Biochemist: Which surface does the binder cover? The target is a DUF4154 domain-containing protein from Niastella populi, and the binder is an 82-residue minibinder.

Target: MVVMIVFSVSPFGYGKAQNAMNYSVHANIIYHFTKYVDWPEKSKTDDFIIGVIGETMLFDELKRITGNKKAWNQRIVVRRFSPSQTTYDCHILFVSEEESSSLKKITARTEKDPVLLVCEEKGGASKGACISFNVVSDRLKLEINKKNIDQRGLSIANELLRLGTLVK

Starting binder: MTKQEQFTKKYKDKIEALRQGTKKAKTKAELHELKDELAWLVGLFMVDAGAPDVNLPDKDFKAVMKMALEVFMLIEKRLKEL

Computed backbone of the complex, before any changes:
């Protein structure tokens, strides 16, 4: 299942440009999580790792926008992970919609670690993720589960909370 | 102006400022920064436009998104030229 269920192919290349802009938008939102979420002190050594699970153009866009940026004093590194790993050594773990069938297992493998679990599955934040990206009628909805974030030892700023819908 | 018109004007003005910045940019680094600023602004717009107290009509939503896409394409064009 692809992230964009309906591909708009417009005359004059608008569909390709729209796709590129959408990946840039999503990547920039994920990057801003590094500014609005705080990790425990033990996570603030070495590189800041953004993990990506799934074959998605988001991986390359995240690498581009974060290539010379830091999360506090940590260099940001973007890594591809497999949905079948037993551990995920990272700060943010993004699970693409195409790998949504693995979300429950990934949740269980990360829920005791200070890992911000982000997914594209509608309702994923109610199924154990911290934040879910949804596109509904061409509008973007962020579903945020503050309880899941707090339980992972993370804290989220009000600025990001106000951008999303709180879910249980 | 209505609340929806004020909301729309706010984002159109910000996108227009990025368009003008794109025309004036002299380096790839400046263009990449403008692209990232535009992408963040569009993300905020896409979230806020659907908020219950705004609930922007599809016509106005599409107009803002078209404007944003035009600036995005201008940035990409200028990146190829530099």
């Amino acid at each position: 299942m692809v992230v964009m269920i309906v591909f708009s192919v417009s005359p004059f290349g608008y569909g390709k440009a729209q796709n590129a802009m959408n990946y840039s938008v999503h990547a920039n939102i994920i990057y801003h999580f590094t500014k609005y979420v705080d990790w425990p002190e033990k996570s603030k050594t070495d590189d800041f790792i953004i993990g990506v699970i799934g074959e998605t153009m988001l991986f390359d866009e995240l690498k581009r926008i974060t290539g010379n940026k830091k999360a506090w004093n940590q260099r940001i590194v973007v890594r591809r992970f497999s949905p079948s790993q037993t551990t995920y050594d990272c700060h943010i773990l993004f699970v693409s919609e195409e790998e949504s069938s693995s979300l429950k297992k990934i949740t269980a493998r990360t829920e005791k670690d200070p890992v911000l679990l982000v997914c594209e599955e509608k309702g994923g934040a109610s199924k154990g993720a911290c934040i879910s990206f949804n596109v509904v009628s061409d509008r973007l909805k962020l579903e945020i589960n503050k309880k899941n974030i707090d339980q992972r030892g993370l804290s989220i700023a009000n600025e990001l909370l106000r951008l999303g819908t709180l879910v249980k | 102006m209505t609340k929806q018109e004020q909301f729309t004007k706010k984002y159109k003005d910000k996108i227009e400022a990025l368009r003008q910045g794109t025309k004036k940019a002299k380096t790839k680094a400046e263009l990449h920064e403008l692209k990232d600023e535009l992408a963040w602004l569009v993300g905020l717009f896409m979230v806020d436009a659907g908020a219950p107290d705004v609930n922007l009509p599809d016509k106005d939503f599409k107009a803002v998104m078209k404007m944003a896409l035009e600036v995005f394409m201008l940035i990409e064009k200028r990146l190829k030229e530099l």

Structural biologist: It covers a largely nonpolar helical face, from target Y14 to H32, flanked by target R64 and I65 on one side and R139, L140 and L163 on the other. The binder uses its second and third helices and the loop between them. Every structure and binding effect discussed here is computed, not measured. Each candidate is compared with the template, the best design so far.

Biochemist: What happens with A39→R and F61→W in the binder?

Structural biologist: The pair is predicted to diminish binding sharply. Binder A39, in helix 2, nestles against target S24, V25 and N28, while binder F61, in helix 3, rests on target D138 and R139. The candidate has no reliable bound arrangement. Arginine may overfill the alanine's space, but neither substitution can be singled out.

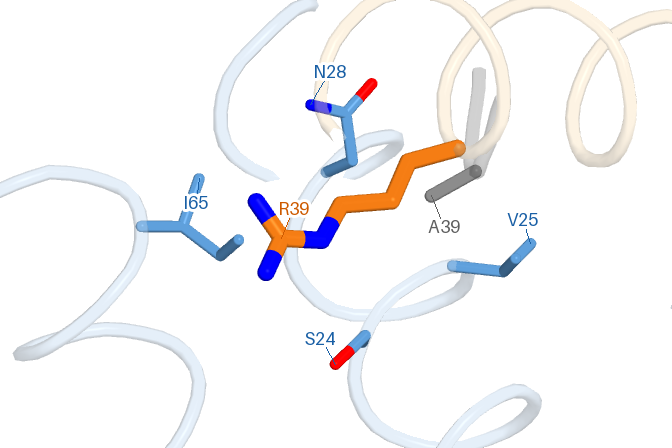
A39→R beside target S24, V25 and N28, with the old side chain gray, the new one orange and target residues blue. Only one of the repeated predictions is pictured each time, with dashes for its possible hydrogen bonds; only those that persist from model to model count as bonds in the text.

Biochemist: And D36→Y with K66→R?

Structural biologist: The predicted effect is strongly negative. Binder D36, in helix 2, forms a salt bridge with target R64 and touches I65. Tyrosine trades those for target N28, Y31, H32 and K69, hydrogen bonds included, so a wider reach need not help. Binder position 66 also loses a faint contact with target Y14.

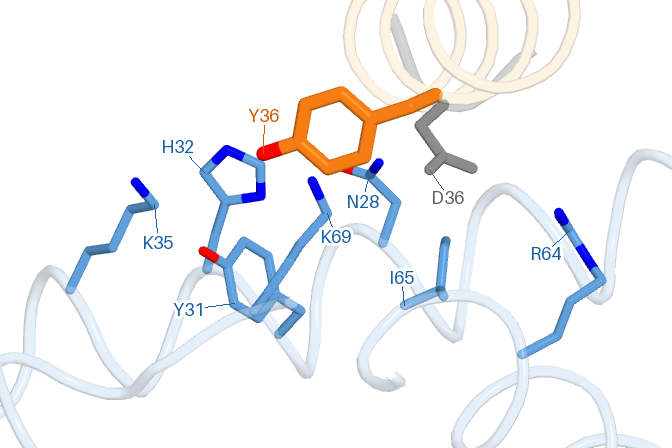
D36→Y among target N28, Y31, H32, R64, I65 and K69.

Biochemist: How about A39→V with W40→H?

Structural biologist: Predicted binding is greatly diminished, and no dependable placement emerges. Binder W40 ordinarily lies against target I29 and H32. Histidine offers less nonpolar surface, while the branched valine next door needs more room, so either might unsettle helix 2.

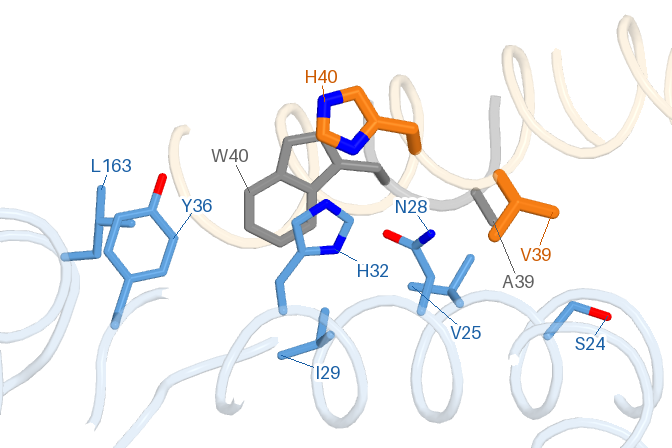
A39→V and W40→H with target S24, V25, N28, I29 and H32.

Biochemist: Suppose A39→V comes with D58→H instead.

Structural biologist: That is also predicted to diminish binding greatly. Valine keeps the alanine's neighbours, but histidine in helix 3 gives up a salt bridge to target R139. Binder D36 also loses its bridge to target R64, and binder A49 its backbone hydrogen bond to target R139. Perhaps valine nudges the whole helix.

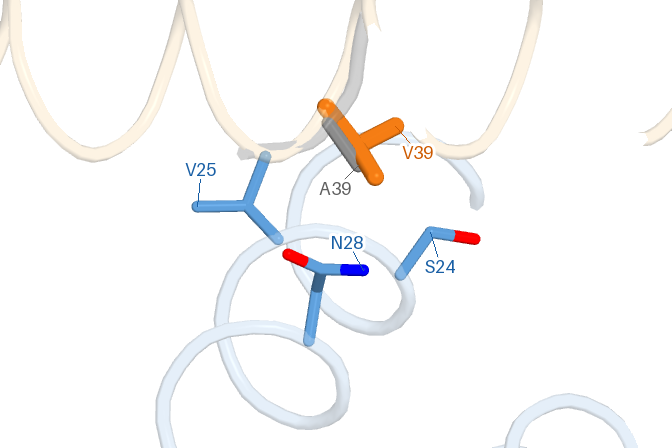
A39→V against target S24, V25 and N28.

Biochemist: What do L56→Y and D58→Q do?

Structural biologist: Predicted binding is essentially unchanged, and the template stays. Binder position 56, in the loop, bonds to target R139 through the backbone, which tyrosine preserves. Glutamine replaces the salt bridge to that arginine with a hydrogen bond, suggesting that the charge at binder position 58 is dispensable.

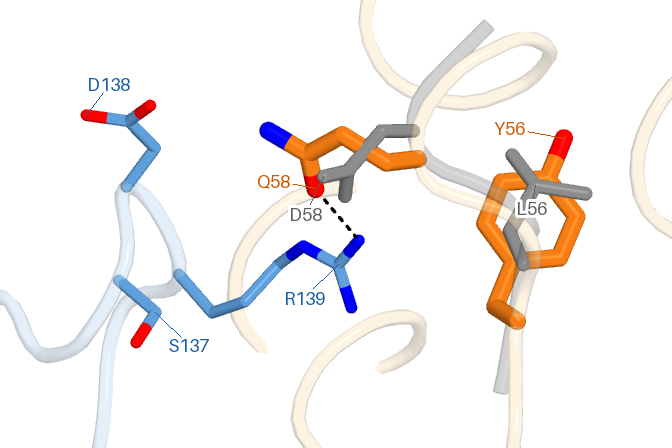
D58→Q and L56→Y near target S137, D138 and R139.

Biochemist: What about L44→Y and A68→F?

Structural biologist: They have a large negative predicted effect. Tyrosine in helix 2 meets target L163, as leucine does, and phenylalanine in helix 3 turns a glancing contact with target M21 into a fuller one. These contacts do not explain the decline.

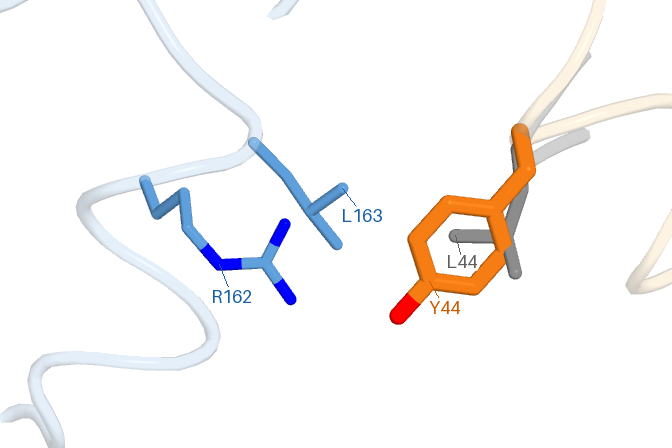
L44→Y beside target R162 and L163.

Biochemist: And V42→Y together with L69→E?

Structural biologist: This candidate is predicted to diminish binding severely. Binder L69, in helix 3, covers target Y14, A17 and M21, whereas glutamate only grazes target Q18. Binder M73 also loses target A17. The tyrosine retains target V25 and adds M21, so the likelier culprit is a charge facing a nonpolar patch.

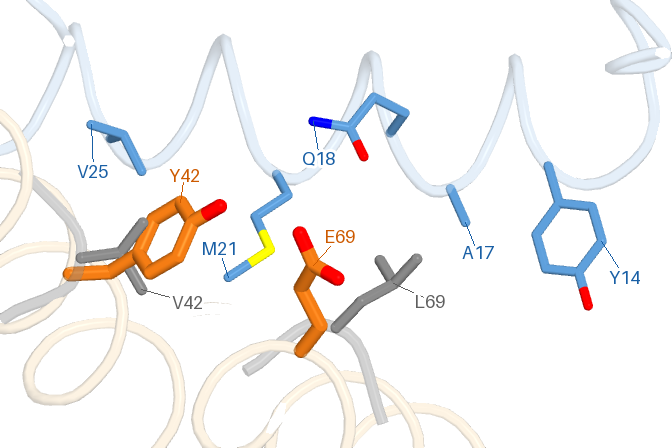
L69→E and V42→Y with target Y14, A17, Q18, M21 and V25.

Biochemist: How does D36→W fare with L44→R?

Structural biologist: The prediction is strongly negative. Tryptophan spreads over target N28, Y31, H32, I65 and K69 but cannot form the salt bridge to target R64. Arginine still touches target L163, bringing a charge next to a hydrophobic side chain. Either change could be costly.

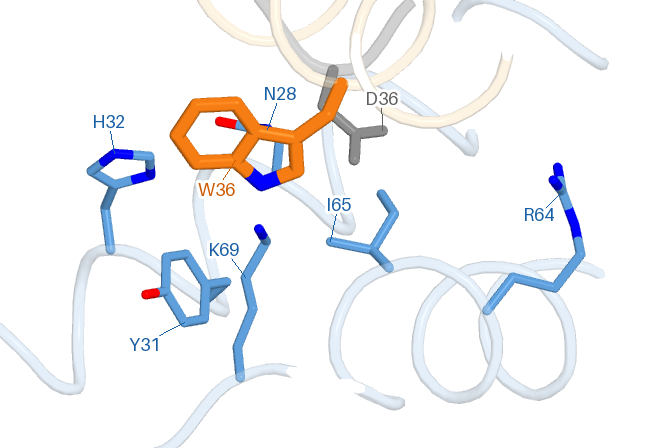
D36→W among target N28, Y31, H32, R64, I65 and K69.

Biochemist: What follows from V47→A and P57→Y?

Structural biologist: They are predicted to diminish binding. Binder V47, in helix 2, spans target L140 and L163, and the shorter alanine reaches only L163. Binder loop position 57 hardly meets target R139 in either form. Lost nonpolar contact is a plausible cause, though binder A49 also loses its backbone bond.

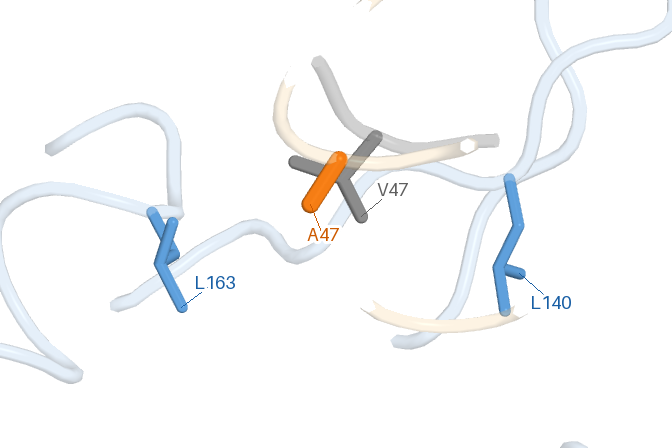
V47→A beside target L140 and L163.

Biochemist: And the binder substitutions H32→G and L44→E?

Structural biologist: Binding is predicted to diminish steeply. Neither new residue holds on to the target, so binder H32's hydrogen bond to target R64 disappears, along with binder L44's contact with target L163. Glycine may also loosen helix 2, and glutamate is a poor partner for leucine.

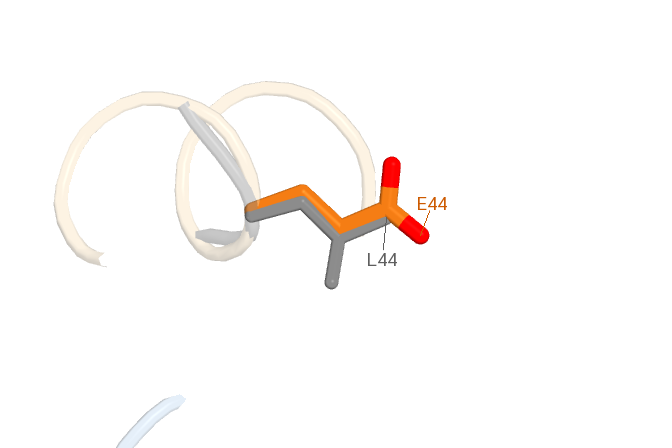
L44→E, with the old binder laid onto the new pose and no target residue close enough to draw.

Biochemist: What of K66→P with A68→S?

Structural biologist: The predicted effect is negative. Both positions are peripheral: proline drops a slight contact with target Y14, and serine skims target M21 much as alanine does. The contacts say little, but proline lacks the backbone NH that a helix uses and may distort helix 3.

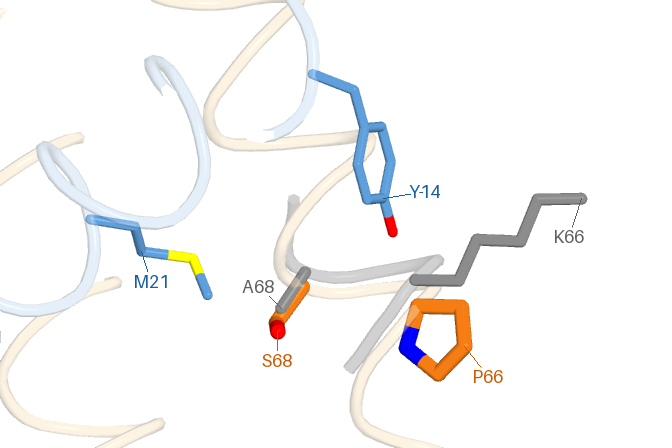
A68→S and K66→P near target Y14 and M21.

Biochemist: How do A49→K and A68→L compare with the template?

Structural biologist: They diminish predicted binding. Lysine only brushes target R139, L163 and G164, and the backbone bonds from binder positions 49 and 56 to target R139 both vanish. Leucine gains no real hold on target M21. A disturbance where helix 2 meets the loop may be responsible.

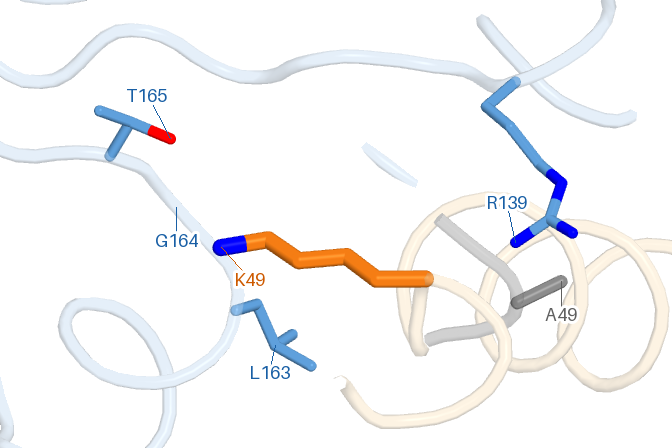
A49→K near target R139, L163 and G164.

Biochemist: What if K35→E accompanies F72→L?

Structural biologist: A large negative effect is predicted. Binder K35 sits near the like charge of target R64, and glutamate turns that into a salt bridge, but binder D36 loses its own bridge there. In helix 3, leucine keeps target M21 but loses A20, and binder M73 leaves target A17. The candidate seems to exchange one bridge for another while thinning its nonpolar cover.

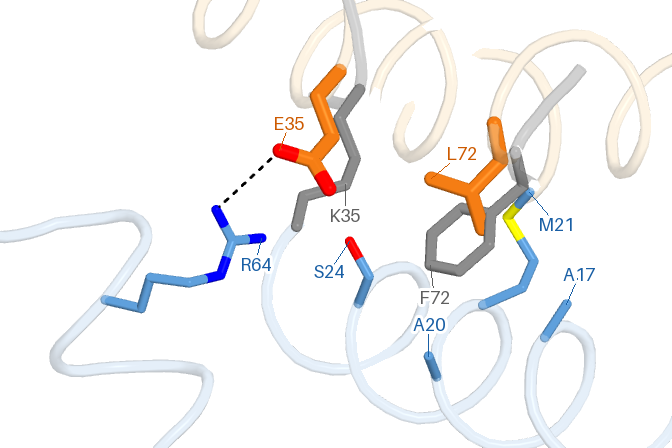
F72→L and K35→E with target A17, A20, M21 and R64.

Biochemist: And L44→F with L56→N?

Structural biologist: The pair is predicted to diminish binding. Phenylalanine stays against target L163, but asparagine loses the backbone bond to target R139. Another backbone bond to that arginine shifts from binder A49 to G50. The loop may be rearranging, although a poorer fit of the ring is also possible.

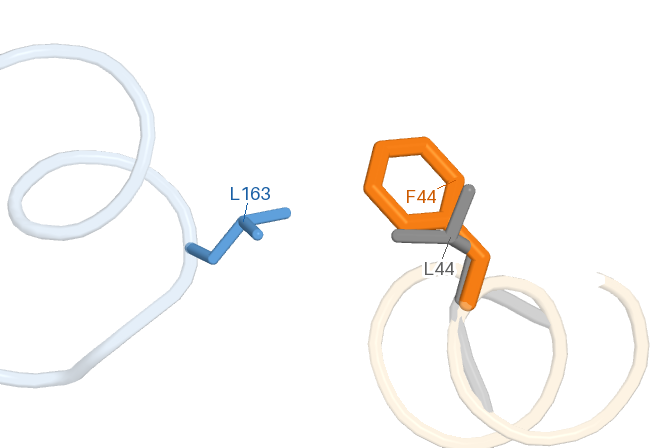
L44→F against target L163.

Biochemist: What do D36→N and F61→Y give?

Structural biologist: They are predicted to boost binding, and both enter the template. Asparagine keeps target I65 without the salt bridge to R64, which suggests that the earlier aromatics at binder position 36 may suffer more from bulk, or from their accompanying substitutions, than from lost charge. Tyrosine preserves the ring's contacts with target D138 and R139 and adds a hydrogen bond to the D138 backbone. The gain comes despite losing binder A49's backbone bond, and neither substitution alone can claim it.

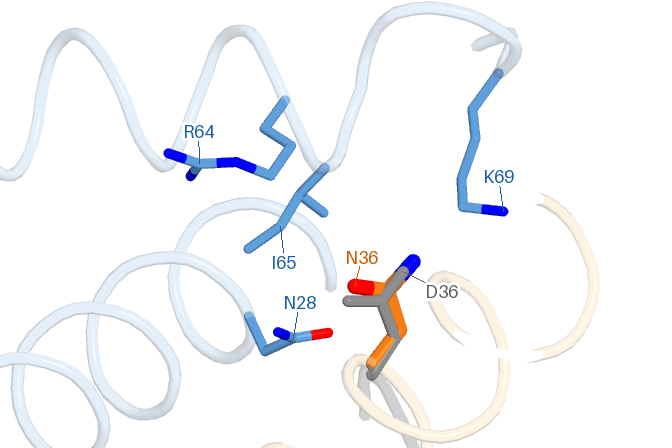
D36→N among target N28, R64, I65 and K69.

Biochemist: On that template, what about binder H32→R and E33→F?

Structural biologist: The predicted effect is heavily negative. In the template, binder H32 leans on target R64, and binder E33 forms a salt bridge with target K69. Neither replacement keeps a lasting contact. The new arginine may be repelled by this basic patch, and phenylalanine cannot pair with lysine as glutamate does.

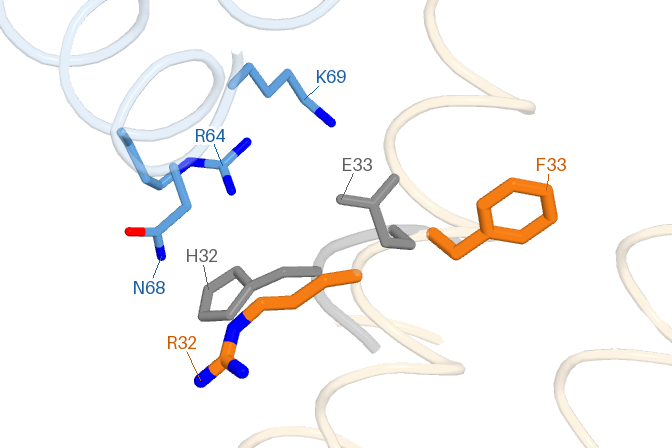
H32→R and E33→F near target R64, N68 and K69.

Biochemist: And binder H32→N with G43→Y?

Structural biologist: This candidate is predicted to boost binding, and both substitutions are kept. Binder G43, in helix 2, scarcely reaches target V25 and I29. Tyrosine settles against target I29, L140 and L142 and hydrogen-bonds to the backbone of target L163, apparently filling a vacant hollow. Binder W40 gains target L163 too. Meanwhile, asparagine makes backbone and side-chain hydrogen bonds with target R64, so both substitutions may contribute.

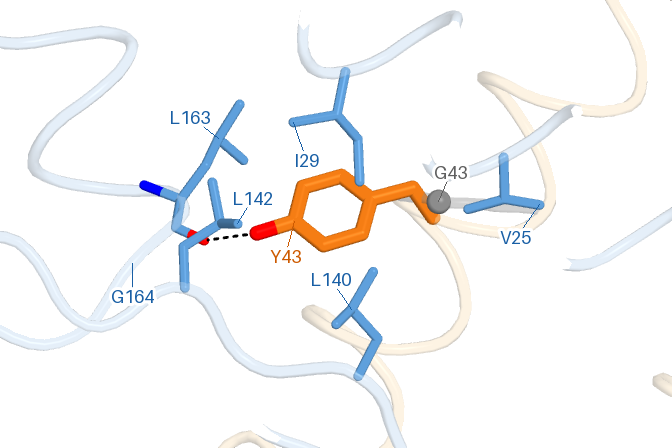
G43→Y among target V25, I29, L140, L142 and L163.

Biochemist: Which design comes out best overall?

Structural biologist: That one, carrying H32→N, D36→N, G43→Y and F61→Y. Together they are predicted to boost binding greatly over the start, with a confidently modelled interface. In this complex, binder N36 hydrogen-bonds to target R64, while binder Y61 rests on target R139 without its earlier bond to D138.

Final binder: MTKQEQFTKKYKDKIEALRQGTKKAKTKAELNELKNELAWLVYLFMVDAGAPDVNLPDKDYKAVMKMALEVFMLIEKRLKEL

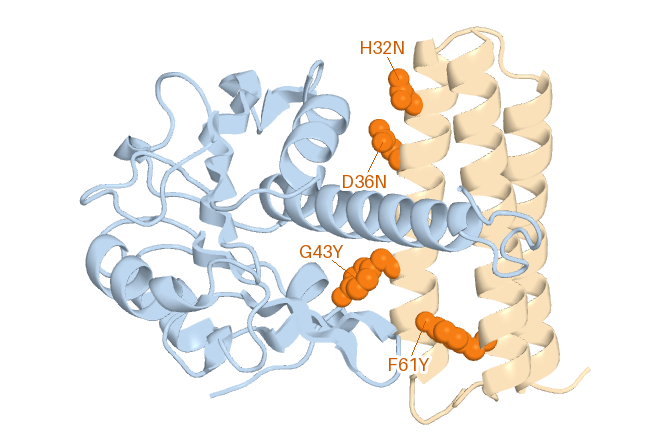
The final complex, with the target pale blue, the binder pale orange and side chains that differ from the start as orange spheres.

Biochemist: So what does this target want from a binder?

Structural biologist: Since substitutions come in pairs, single-position preferences are inferences. The predictions favor a nonpolar centre on binder helix 2: a small alanine at 39, tryptophan at 40, and a tyrosine at 43 reaching toward target I29, L140 and L142, supported by binder V42, L44, M46 and V47. On helix 3, they favor hydrophobic L69, F72 and M73 over the target patch from Y14 to M21, and an aromatic at binder 61 beside target R139. Facing target R64 and K69, they favor compact polar groups, with asparagine at binder 32 and 36 and glutamate at 33.

They disfavor candidates that enlarge binder position 39, put large aromatics at 36, replace the leucines at 44 or 69, particularly with charges, shrink 47 or 72, or place proline within helix 3. Extra contacts alone are a poor guide to predicted binding: added bulk seems to pay where there is room for it and the existing nonpolar contacts largely survive.